The starting design is a nanobody that rests its CDR2 and CDR3 loops against the β-strands of its target, the small ribosomal subunit protein bS6 from Candidatus Collierbacteria.

Target sequence: METQYELIALFPTKMNDIMAEKTLADLSKASKFKVVEVDKWGIKQLAYPIKKETKAYYLRLVIEGGDTKTLANSLKLDESLLRHLLVKSDAKVPAKKAVKVGKETK

Starting nanobody: QVQLQESGGGLVQAGGSLRLSCAAAGRTSSIVSTGWFRQAPGKEREFVGTMILQVELTYYADSVKGRFIISRDNAKNTVYLQMNSLKPEDTAVYYCAASGRIRRDSDDFDYWGQGTQVTVSS

Computed backbone of the complex, before any changes:
Amino acid sequence: METQYELIALFPTKMNDIMAEKTLADLSKASKFKVVEVDKWGIKQLAYPIKKETKAYYLRLVIEGGDTKTLANSLKLDESLLRHLLVKSDAKVPAKKAVKVGKETK
Amino acid sequence: QVQLQESGGGLVQAGGSLRLSCAAAGRTSSIVSTGWFRQAPGKEREFVGTMILQVELTYYADSVKGRFIISRDNAKNTVYLQMNSLKPEDTAVYYCAASGRIRRDSDDFDYWGQGTQVTVSS
């Protein structure tokens, strides 16, 4: 059983959801993570501006099995993200989308 | 371990405002989500709002959306609930809660405060 992580990333609203999802999935896979679930949380107002943006596109992934140090560094260096959070997930997370995400990201 | 202490409750007239504070102590760096809940006499505890701290993503119950605002002060390990346009039906004991996991509108939180009373008079 692989350790699962949740990755939340904030993108500029000019980046469409398909490109944001691909960017985040590619960074995760490059760090040897398997993408288990993708949640498109949509455009939300920021509490304060980040890089002159007042809104952001929020995307959440559930990922597993990879190298968290490598991913954290890649996220920190990626100029397309406004902000990110990588945190260990509950082991019992219902995988209602897990099979779908695994098939979609092969 | 994390300890939470709410403060700022009290009596306020309808239409008024209050700001509640949730001060965290202990292993505060492990907190990912902070939530606010409330319980009126004779009712079940209900979700008010949650913040995922590092990304400052917030979620609110429909009954408070647009009136309540969650914010935080990183330097003080404190999360706030700004309650505006208060109504008598907002009268309740308000609890803050914290989790080391991402939470939205779930009450699956690891740590809870003792509560602070908010009373809104008509």

Residues are numbered sequentially along each chain, not by an antibody scheme. The binder's Ile52, Val55 and Ile102 cover a hydrophobic patch formed by target Ile8, Leu10, Trp41, Leu85 and Val87, with Val32 of CDR1 joining in. Every structure and every effect on binding described here is computed rather than measured. Substitutions are always in the binder, and each design is built on and compared with the best so far, called the baseline.

What does L57Y do? In CDR2, Leu57 lies against target Trp41, Lys44 and Tyr58. Predicted affinity increases greatly, and this design becomes the baseline. Tyr57 meets the same residues, while a shift in pose brings binder Val55 against target Tyr58. A broad ring probably fits these aromatic neighbors and the lysine's aliphatic stem better than leucine does.

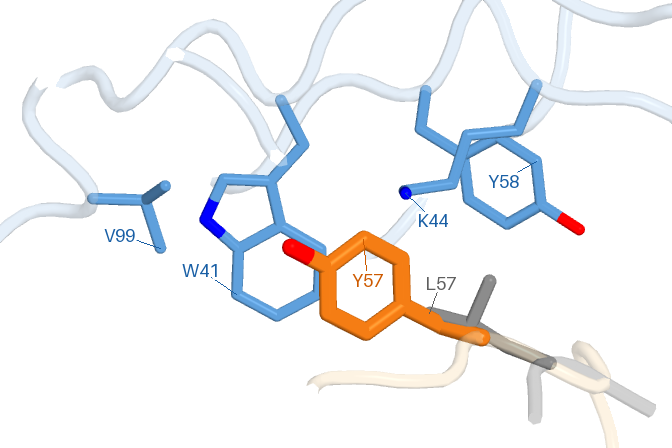
L57Y beside target Trp41, Lys44, Tyr58 and Val99, with the old side chain gray, the new one orange and target residues blue. These views use one predicted model apiece and draw its polar contacts as dashes; a bond that most other predictions lack is treated as absent in the text.

How does S33T/Y57L/R101G/D105S fare? Binder Ser33 and Asp105 have no steady partners, Tyr57 occupies its aromatic site, and Arg101 in CDR3 bonds to the backbone of target Lys88 and pairs with target Asp90. The design is predicted to bind far worse. Leu57 keeps the same neighbors, but Gly101 only grazes Asp90. Losing the ring and the salt bridge could both contribute.

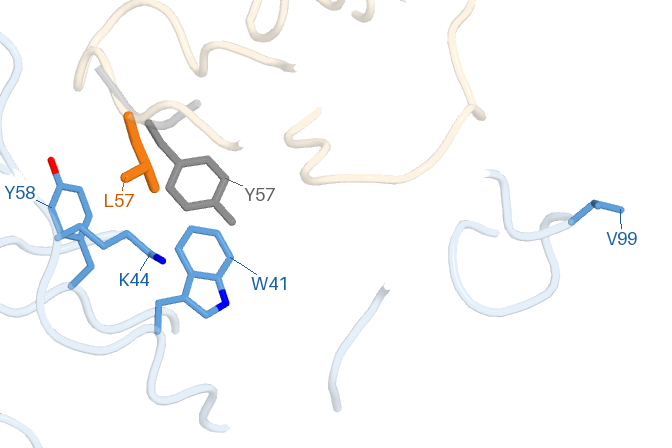
Y57L with target Trp41, Lys44, Tyr58 and Val99.

What about V32T/Y57N/R101K? This revisits binder Tyr57 and Arg101 and alters Val32, which touches target Val87. It comes out far behind in the prediction. No reliable pose emerges, so new contacts cannot be described. Placing more polar side chains at largely hydrophobic sites is a plausible cause.

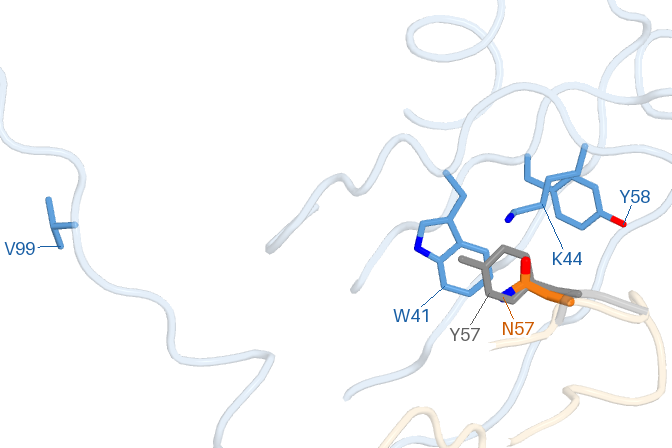
Y57N with target Trp41, Lys44, Tyr58 and Val99.

What follows from E56A/Y59P/G100R? In CDR2, Glu56 only brushes target Ala47, Tyr48 and Tyr58, and Tyr59 contacts target Lys103; Gly100 in CDR3 has no steady partner. The design is predicted to bind better, and all three substitutions join the baseline. Ala56 nestles against the target loop at Leu46, Ala47 and Tyr48, with hydrogen bonds from its backbone to Ala47 and Tyr58. The backbones of binder Leu53 and Gln54 also gain bonds to Tyr48, while Pro59 and Arg100 make no lasting contact. A small residue may let CDR2 approach more closely, though E56A is not tested alone.

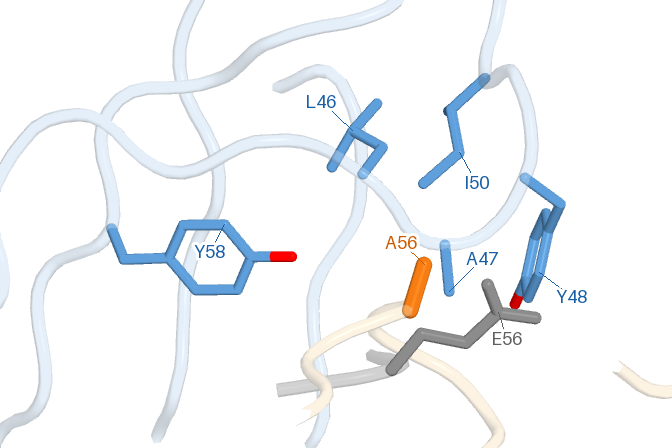
E56A among target Leu46, Ala47, Tyr48, Ile50 and Tyr58.

How does the complex respond to V55E/R101H/R104S/D108F? Binder Val55 sits on target Ile8, Leu10 and Tyr58. In CDR3, Arg101 pairs with target Asp90, Asp108 lies near that same acid, and Arg104 pairs with target Asp39 while leaning on Trp41. The combination is predicted to destabilize the complex severely, and the binder cannot be placed with confidence. A charge in the hydrophobic patch is a likely culprit, as is the removal of the salt-bridging arginines.

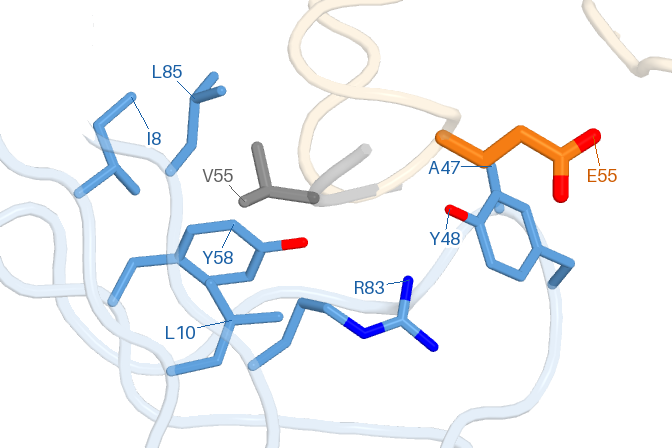
V55E, laid onto the earlier design's pose, with target Ile8, Leu10, Tyr58 and Leu85 among its surroundings.

What is the effect of I52V/V55I/A56G/I102L? Binder Ile52 touches target Trp41, Val55 and Ala56 hold the patch and loop just described, and Ile102 contacts target Glu6, Ile8, Leu85 and Val87. Predicted affinity decreases. Ile55 adds target Leu85, but Val52 loses Trp41, Gly56 offers only backbone hydrogen bonds, and Leu102 touches just Ile8 and Trp41. These conservative substitutions seem together to loosen the fit.

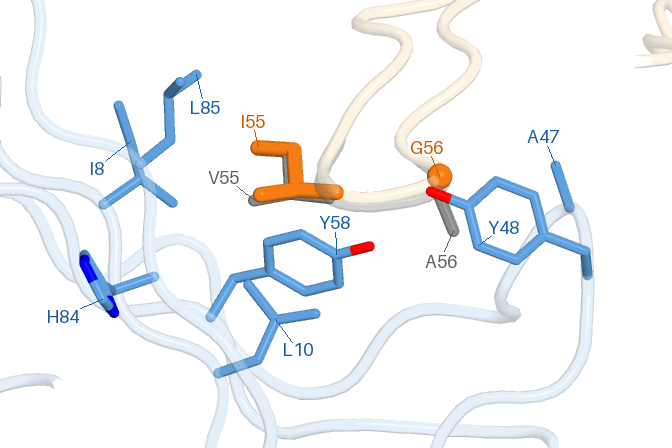
V55I and A56G with target Ile8, Leu10, Ala47, Tyr48, Tyr58, His84 and Leu85.

What happens with Q54A alone? The side chain of binder Gln54 bonds to the backbone of target His84 and rests on Leu85. Predicted affinity is essentially unchanged, and the baseline stays. Ala54 gives up those contacts but keeps its backbone bonds to target Tyr48 and Arg83, suggesting that the main chain does the useful work here.

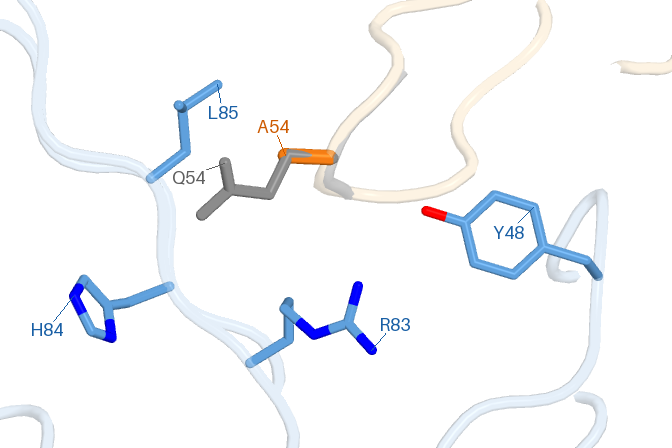
Q54A beside target Tyr48, Arg83, His84 and Leu85.

And A56K? Binder Ala56 fits against target Leu46, Ala47 and Tyr48. This substitution is expected to reduce affinity sharply. Lys56 retains the backbone bond to Ala47 and reaches target Tyr48 and Ile50, but brings its positive charge near target Arg83. Binder Leu53 and Gln54 lose their bonds to Tyr48, and binder Arg103 loses its salt bridge to target Asp90. Bulk and repulsion probably combine to unseat CDR2.

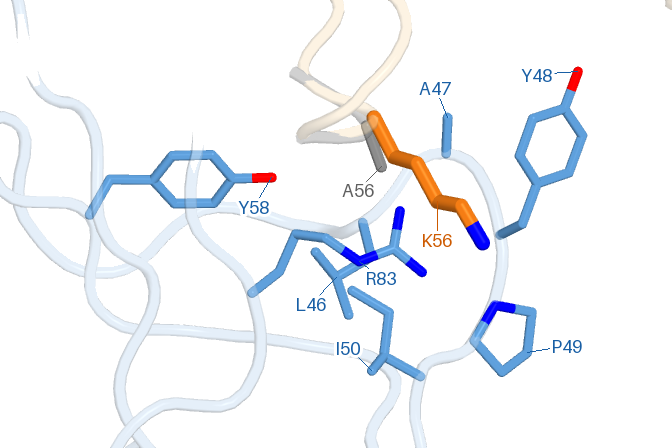
A56K with the target loop from Leu46 to Ile50, plus Tyr58 and Arg83.

Where does V32G lead? In CDR1, Val32 leans on target Val87. The design is predicted to bind much worse. Gly32 has no steady partner, binder Ile52 leaves target Trp41, and binder Gln54 loses its bonds to target Tyr48 and His84. The valine may therefore help position CDR2 as well as supplying its own contact.

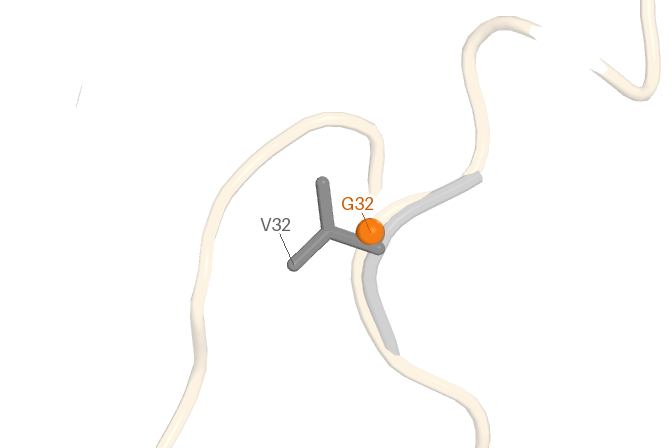
V32G, with the old binder laid onto the new pose and no target residue near enough to draw.

What does Q54A/T58F/I102L/D105P bring? In CDR2, Gln54 contacts target His84 and Leu85, and Thr58 skims target Ala47. In CDR3, Ile102 sits on the hydrophobic patch and Asp105 has no steady partner. The set is expected to enhance affinity and is carried forward as the baseline. Ala54 keeps its backbone bonds, Phe58 rests on Ala47, and Leu102 contacts target Glu6, Ile8, Arg60 and Val87, adding a backbone bond to Glu6. Pro105 lightly meets the target's C-terminal tail, where target Thr105 now touches framework residues Asp62 and Lys65. Some contacts lapse, including that of binder Val55 with Ile8. The wider footprint may explain the gain, but no single substitution earns the credit: Q54A alone is neutral, and I102L also appears in a losing design.

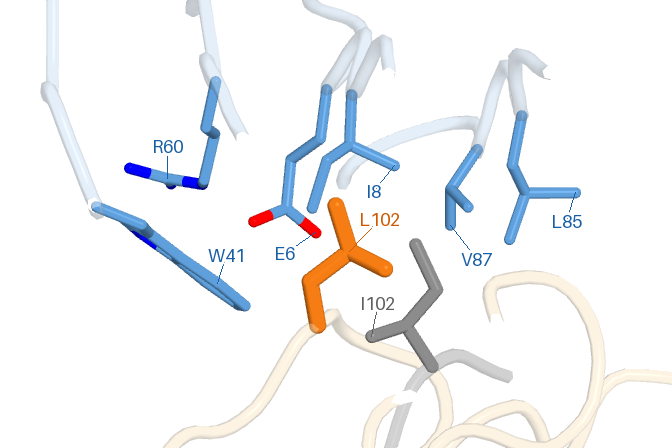
I102L among target Glu6, Ile8, Trp41, Arg60, Leu85 and Val87.

How does L53F compare? Binder Leu53 engages target Tyr48 through its backbone. The design comes out about level in the prediction and is not adopted. Phe53 keeps that bond and lays its ring against Tyr48, but binder Tyr57 and Pro59 lose their contacts with Glu104 in the target's tail. Gain and loss may cancel.

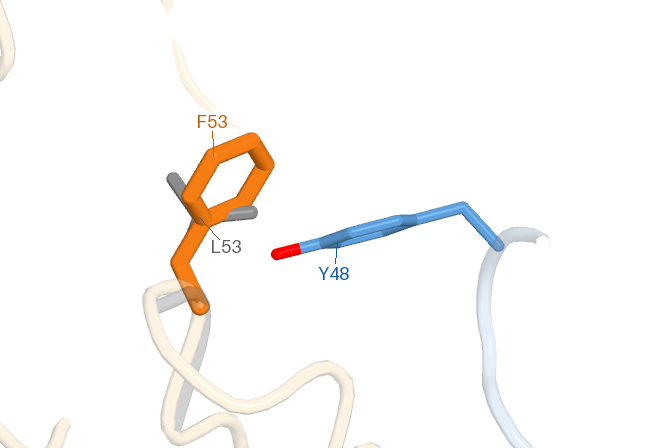
L53F next to target Tyr48.

What comes of R104M/S106D/D107G/F109L in CDR3? Binder Arg104 pairs with target Asp39 and lies on Trp41, while the other three residues only skim the tail. The design is predicted to bind worse. Met104 retains Trp41 without the salt bridge, and the other new residues have no steady partners. Binder Ile52 also leaves Trp41, and CDR2 loses hydrogen bonds despite added contact with the hydrophobic patch. The missing charge pair is one reasonable explanation.

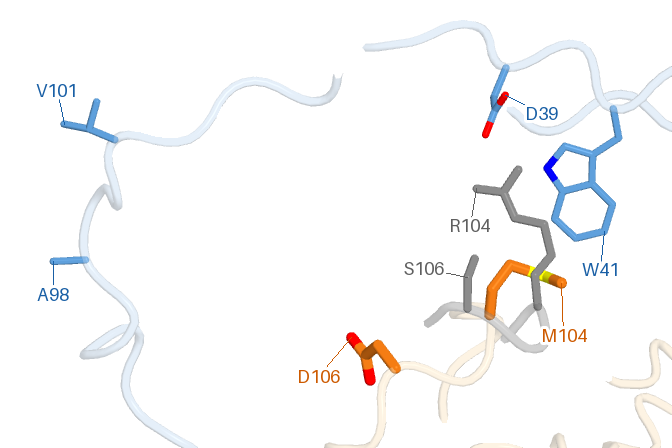
R104M and S106D with target Asp39, Trp41, Ala98 and Val101.

Where does A54S/F58V/R100H land? Binder Ala54 touches target Leu85, Phe58 rests on target Ala47, and Arg100 grazes target Val87. Predicted affinity is about the same, so the baseline stands. Ser54 preserves the backbone bonds to target Tyr48 and Arg83, Val58 still reaches Ala47, and His100 remains peripheral. These positions appear fairly tolerant.

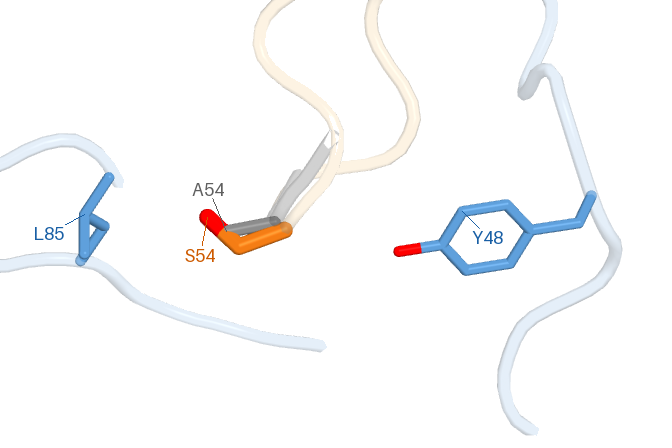
A54S beside target Tyr48 and Leu85.

What results from I52L/V55L/R104F/D108M? Binder Ile52 and Arg104 share target Trp41, with the arginine also bridging to Asp39. Binder Val55 contacts target Leu10 and Tyr58, and Asp108 now bonds to the backbone of target Lys97 and Ala98. The design comes out behind in the prediction. Leu52 loses steady contact, Leu55 moves to target Ile8 and Leu85, and Phe104 and Met108 find target Val101 and Val93, respectively. The new hydrophobic contacts apparently fail to make up for the lost polar bonds and reduced coverage of Trp41.

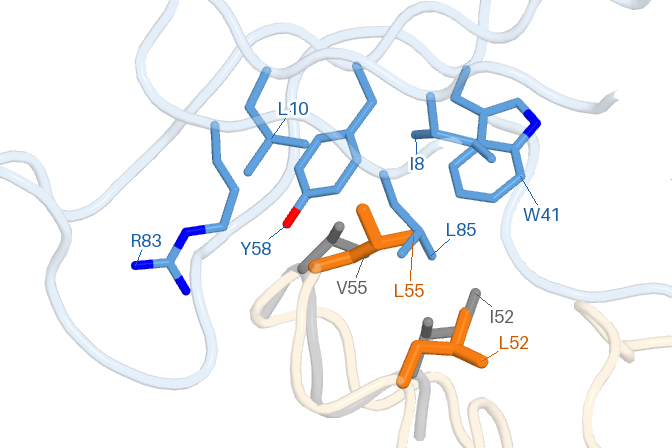
V55L and I52L with target Ile8, Leu10, Trp41, Tyr58, Arg83 and Leu85.

How does Y57F/R101F/R104Y/D107Q perform? Binder Tyr57 fills its aromatic site and hydrogen-bonds to target Glu104, Arg104 pairs with target Asp39, and Arg101 and Asp107 make only glancing contacts. Predicted affinity decreases steeply. Phe57 stays in the site but loses Glu104. Phe101 meets target Glu6, Val93 and Pro94, Tyr104 touches target Trp41 and bonds to Lys44, and Gln107 has no steady partner. Removing both the hydroxyl at 57 and the charge at 104 may be costly, but their shares cannot be separated.

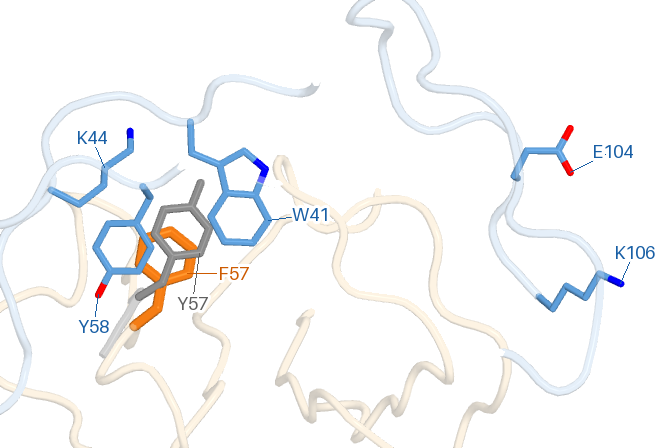
Y57F with target Trp41, Lys44, Tyr58, Glu104 and Lys106.

What does Y57L do by itself on this baseline? Binder Tyr57 contacts target Trp41, Lys44, Tyr58 and Glu104. The substitution is predicted to destabilize the complex greatly. Leu57 holds only Trp41 and Lys44, and backbone bonds disappear between binder Ala54 and target Tyr48 and Arg83, and between binder Ala56 and target Tyr58. Tyrosine seems to anchor the surrounding loop.

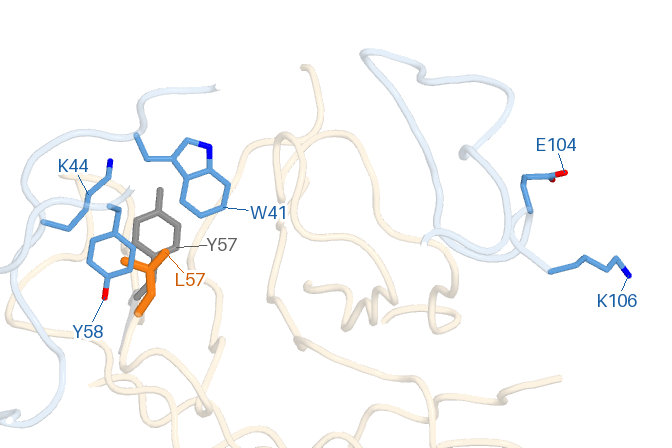
Y57L with target Trp41, Lys44, Tyr58, Glu104 and Lys106.

What about D108E? Binder Asp108 touches target Ala95 and Lys97 and bonds to the backbone of Lys97 and Ala98. The design is predicted to bind about equally well and is not kept. Glu108 retains only a contact with Lys97, and binder Arg103 moves near the like-charged target Arg60. The contacts do not explain why this costs so little.

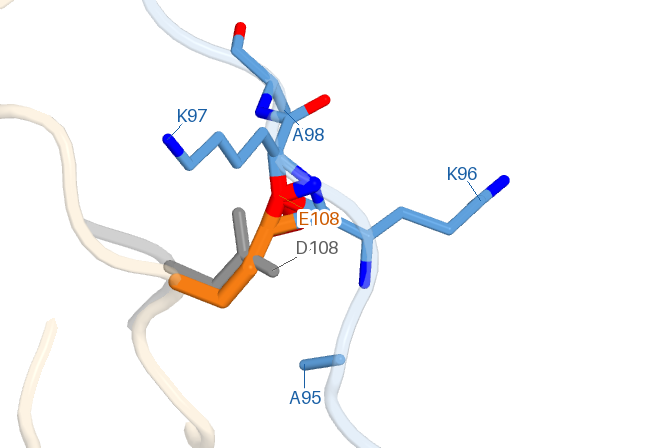
D108E beside target Ala95, Lys96, Lys97 and Ala98.

The best design overall carries Q54A/E56A/Y59P/T58F/L57Y/G100R/I102L/D105P. It is predicted to bind far better than the start, with a confidently modelled interface.

Final nanobody: QVQLQESGGGLVQAGGSLRLSCAAAGRTSSIVSTGWFRQAPGKEREFVGTMILAVAYFPYADSVKGRFIISRDNAKNTVYLQMNSLKPEDTAVYYCAASRRLRRPSDDFDYWGQGTQVTVSS

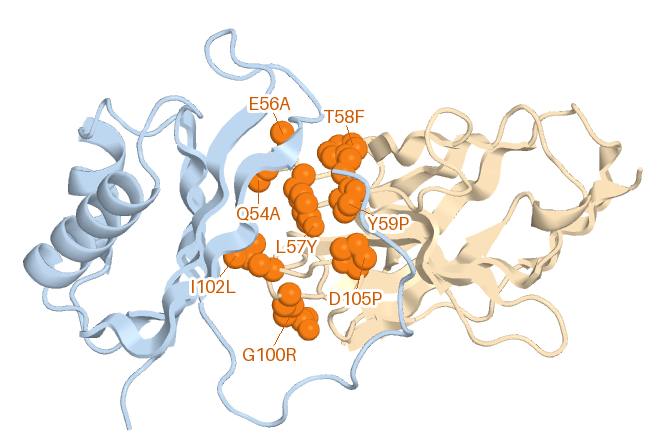
The final complex, with the target pale blue, the binder pale orange and side chains that differ from the start as orange spheres.

Against this target, the predictions favor a closely seated CDR2. The clearest preference is for tyrosine at binder position 57, facing target Trp41, Lys44 and Tyr58. A small alanine at 56 suits the target loop around Ala47 and Tyr48, allowing binder residues 53 to 56 to form backbone hydrogen bonds. The side chains at 53, 54 and 58 have more freedom.

The predictions also favor aliphatic residues over the target's hydrophobic strands, namely binder Ile52, Val55 and leucine or isoleucine at 102, together with Arg104 facing target Asp39 and Trp41, although this evidence comes from combined substitutions. Binder Val32 is worth retaining even though it is not among the final contacts. The framework and Asp108 engage the target's tail, and glutamate serves about as well at 108. The clearest things to avoid are leucine at 57, lysine at 56 and glycine at 32; with less certainty, the predictions also disfavor a charge at 55 and the loss of arginine at 104.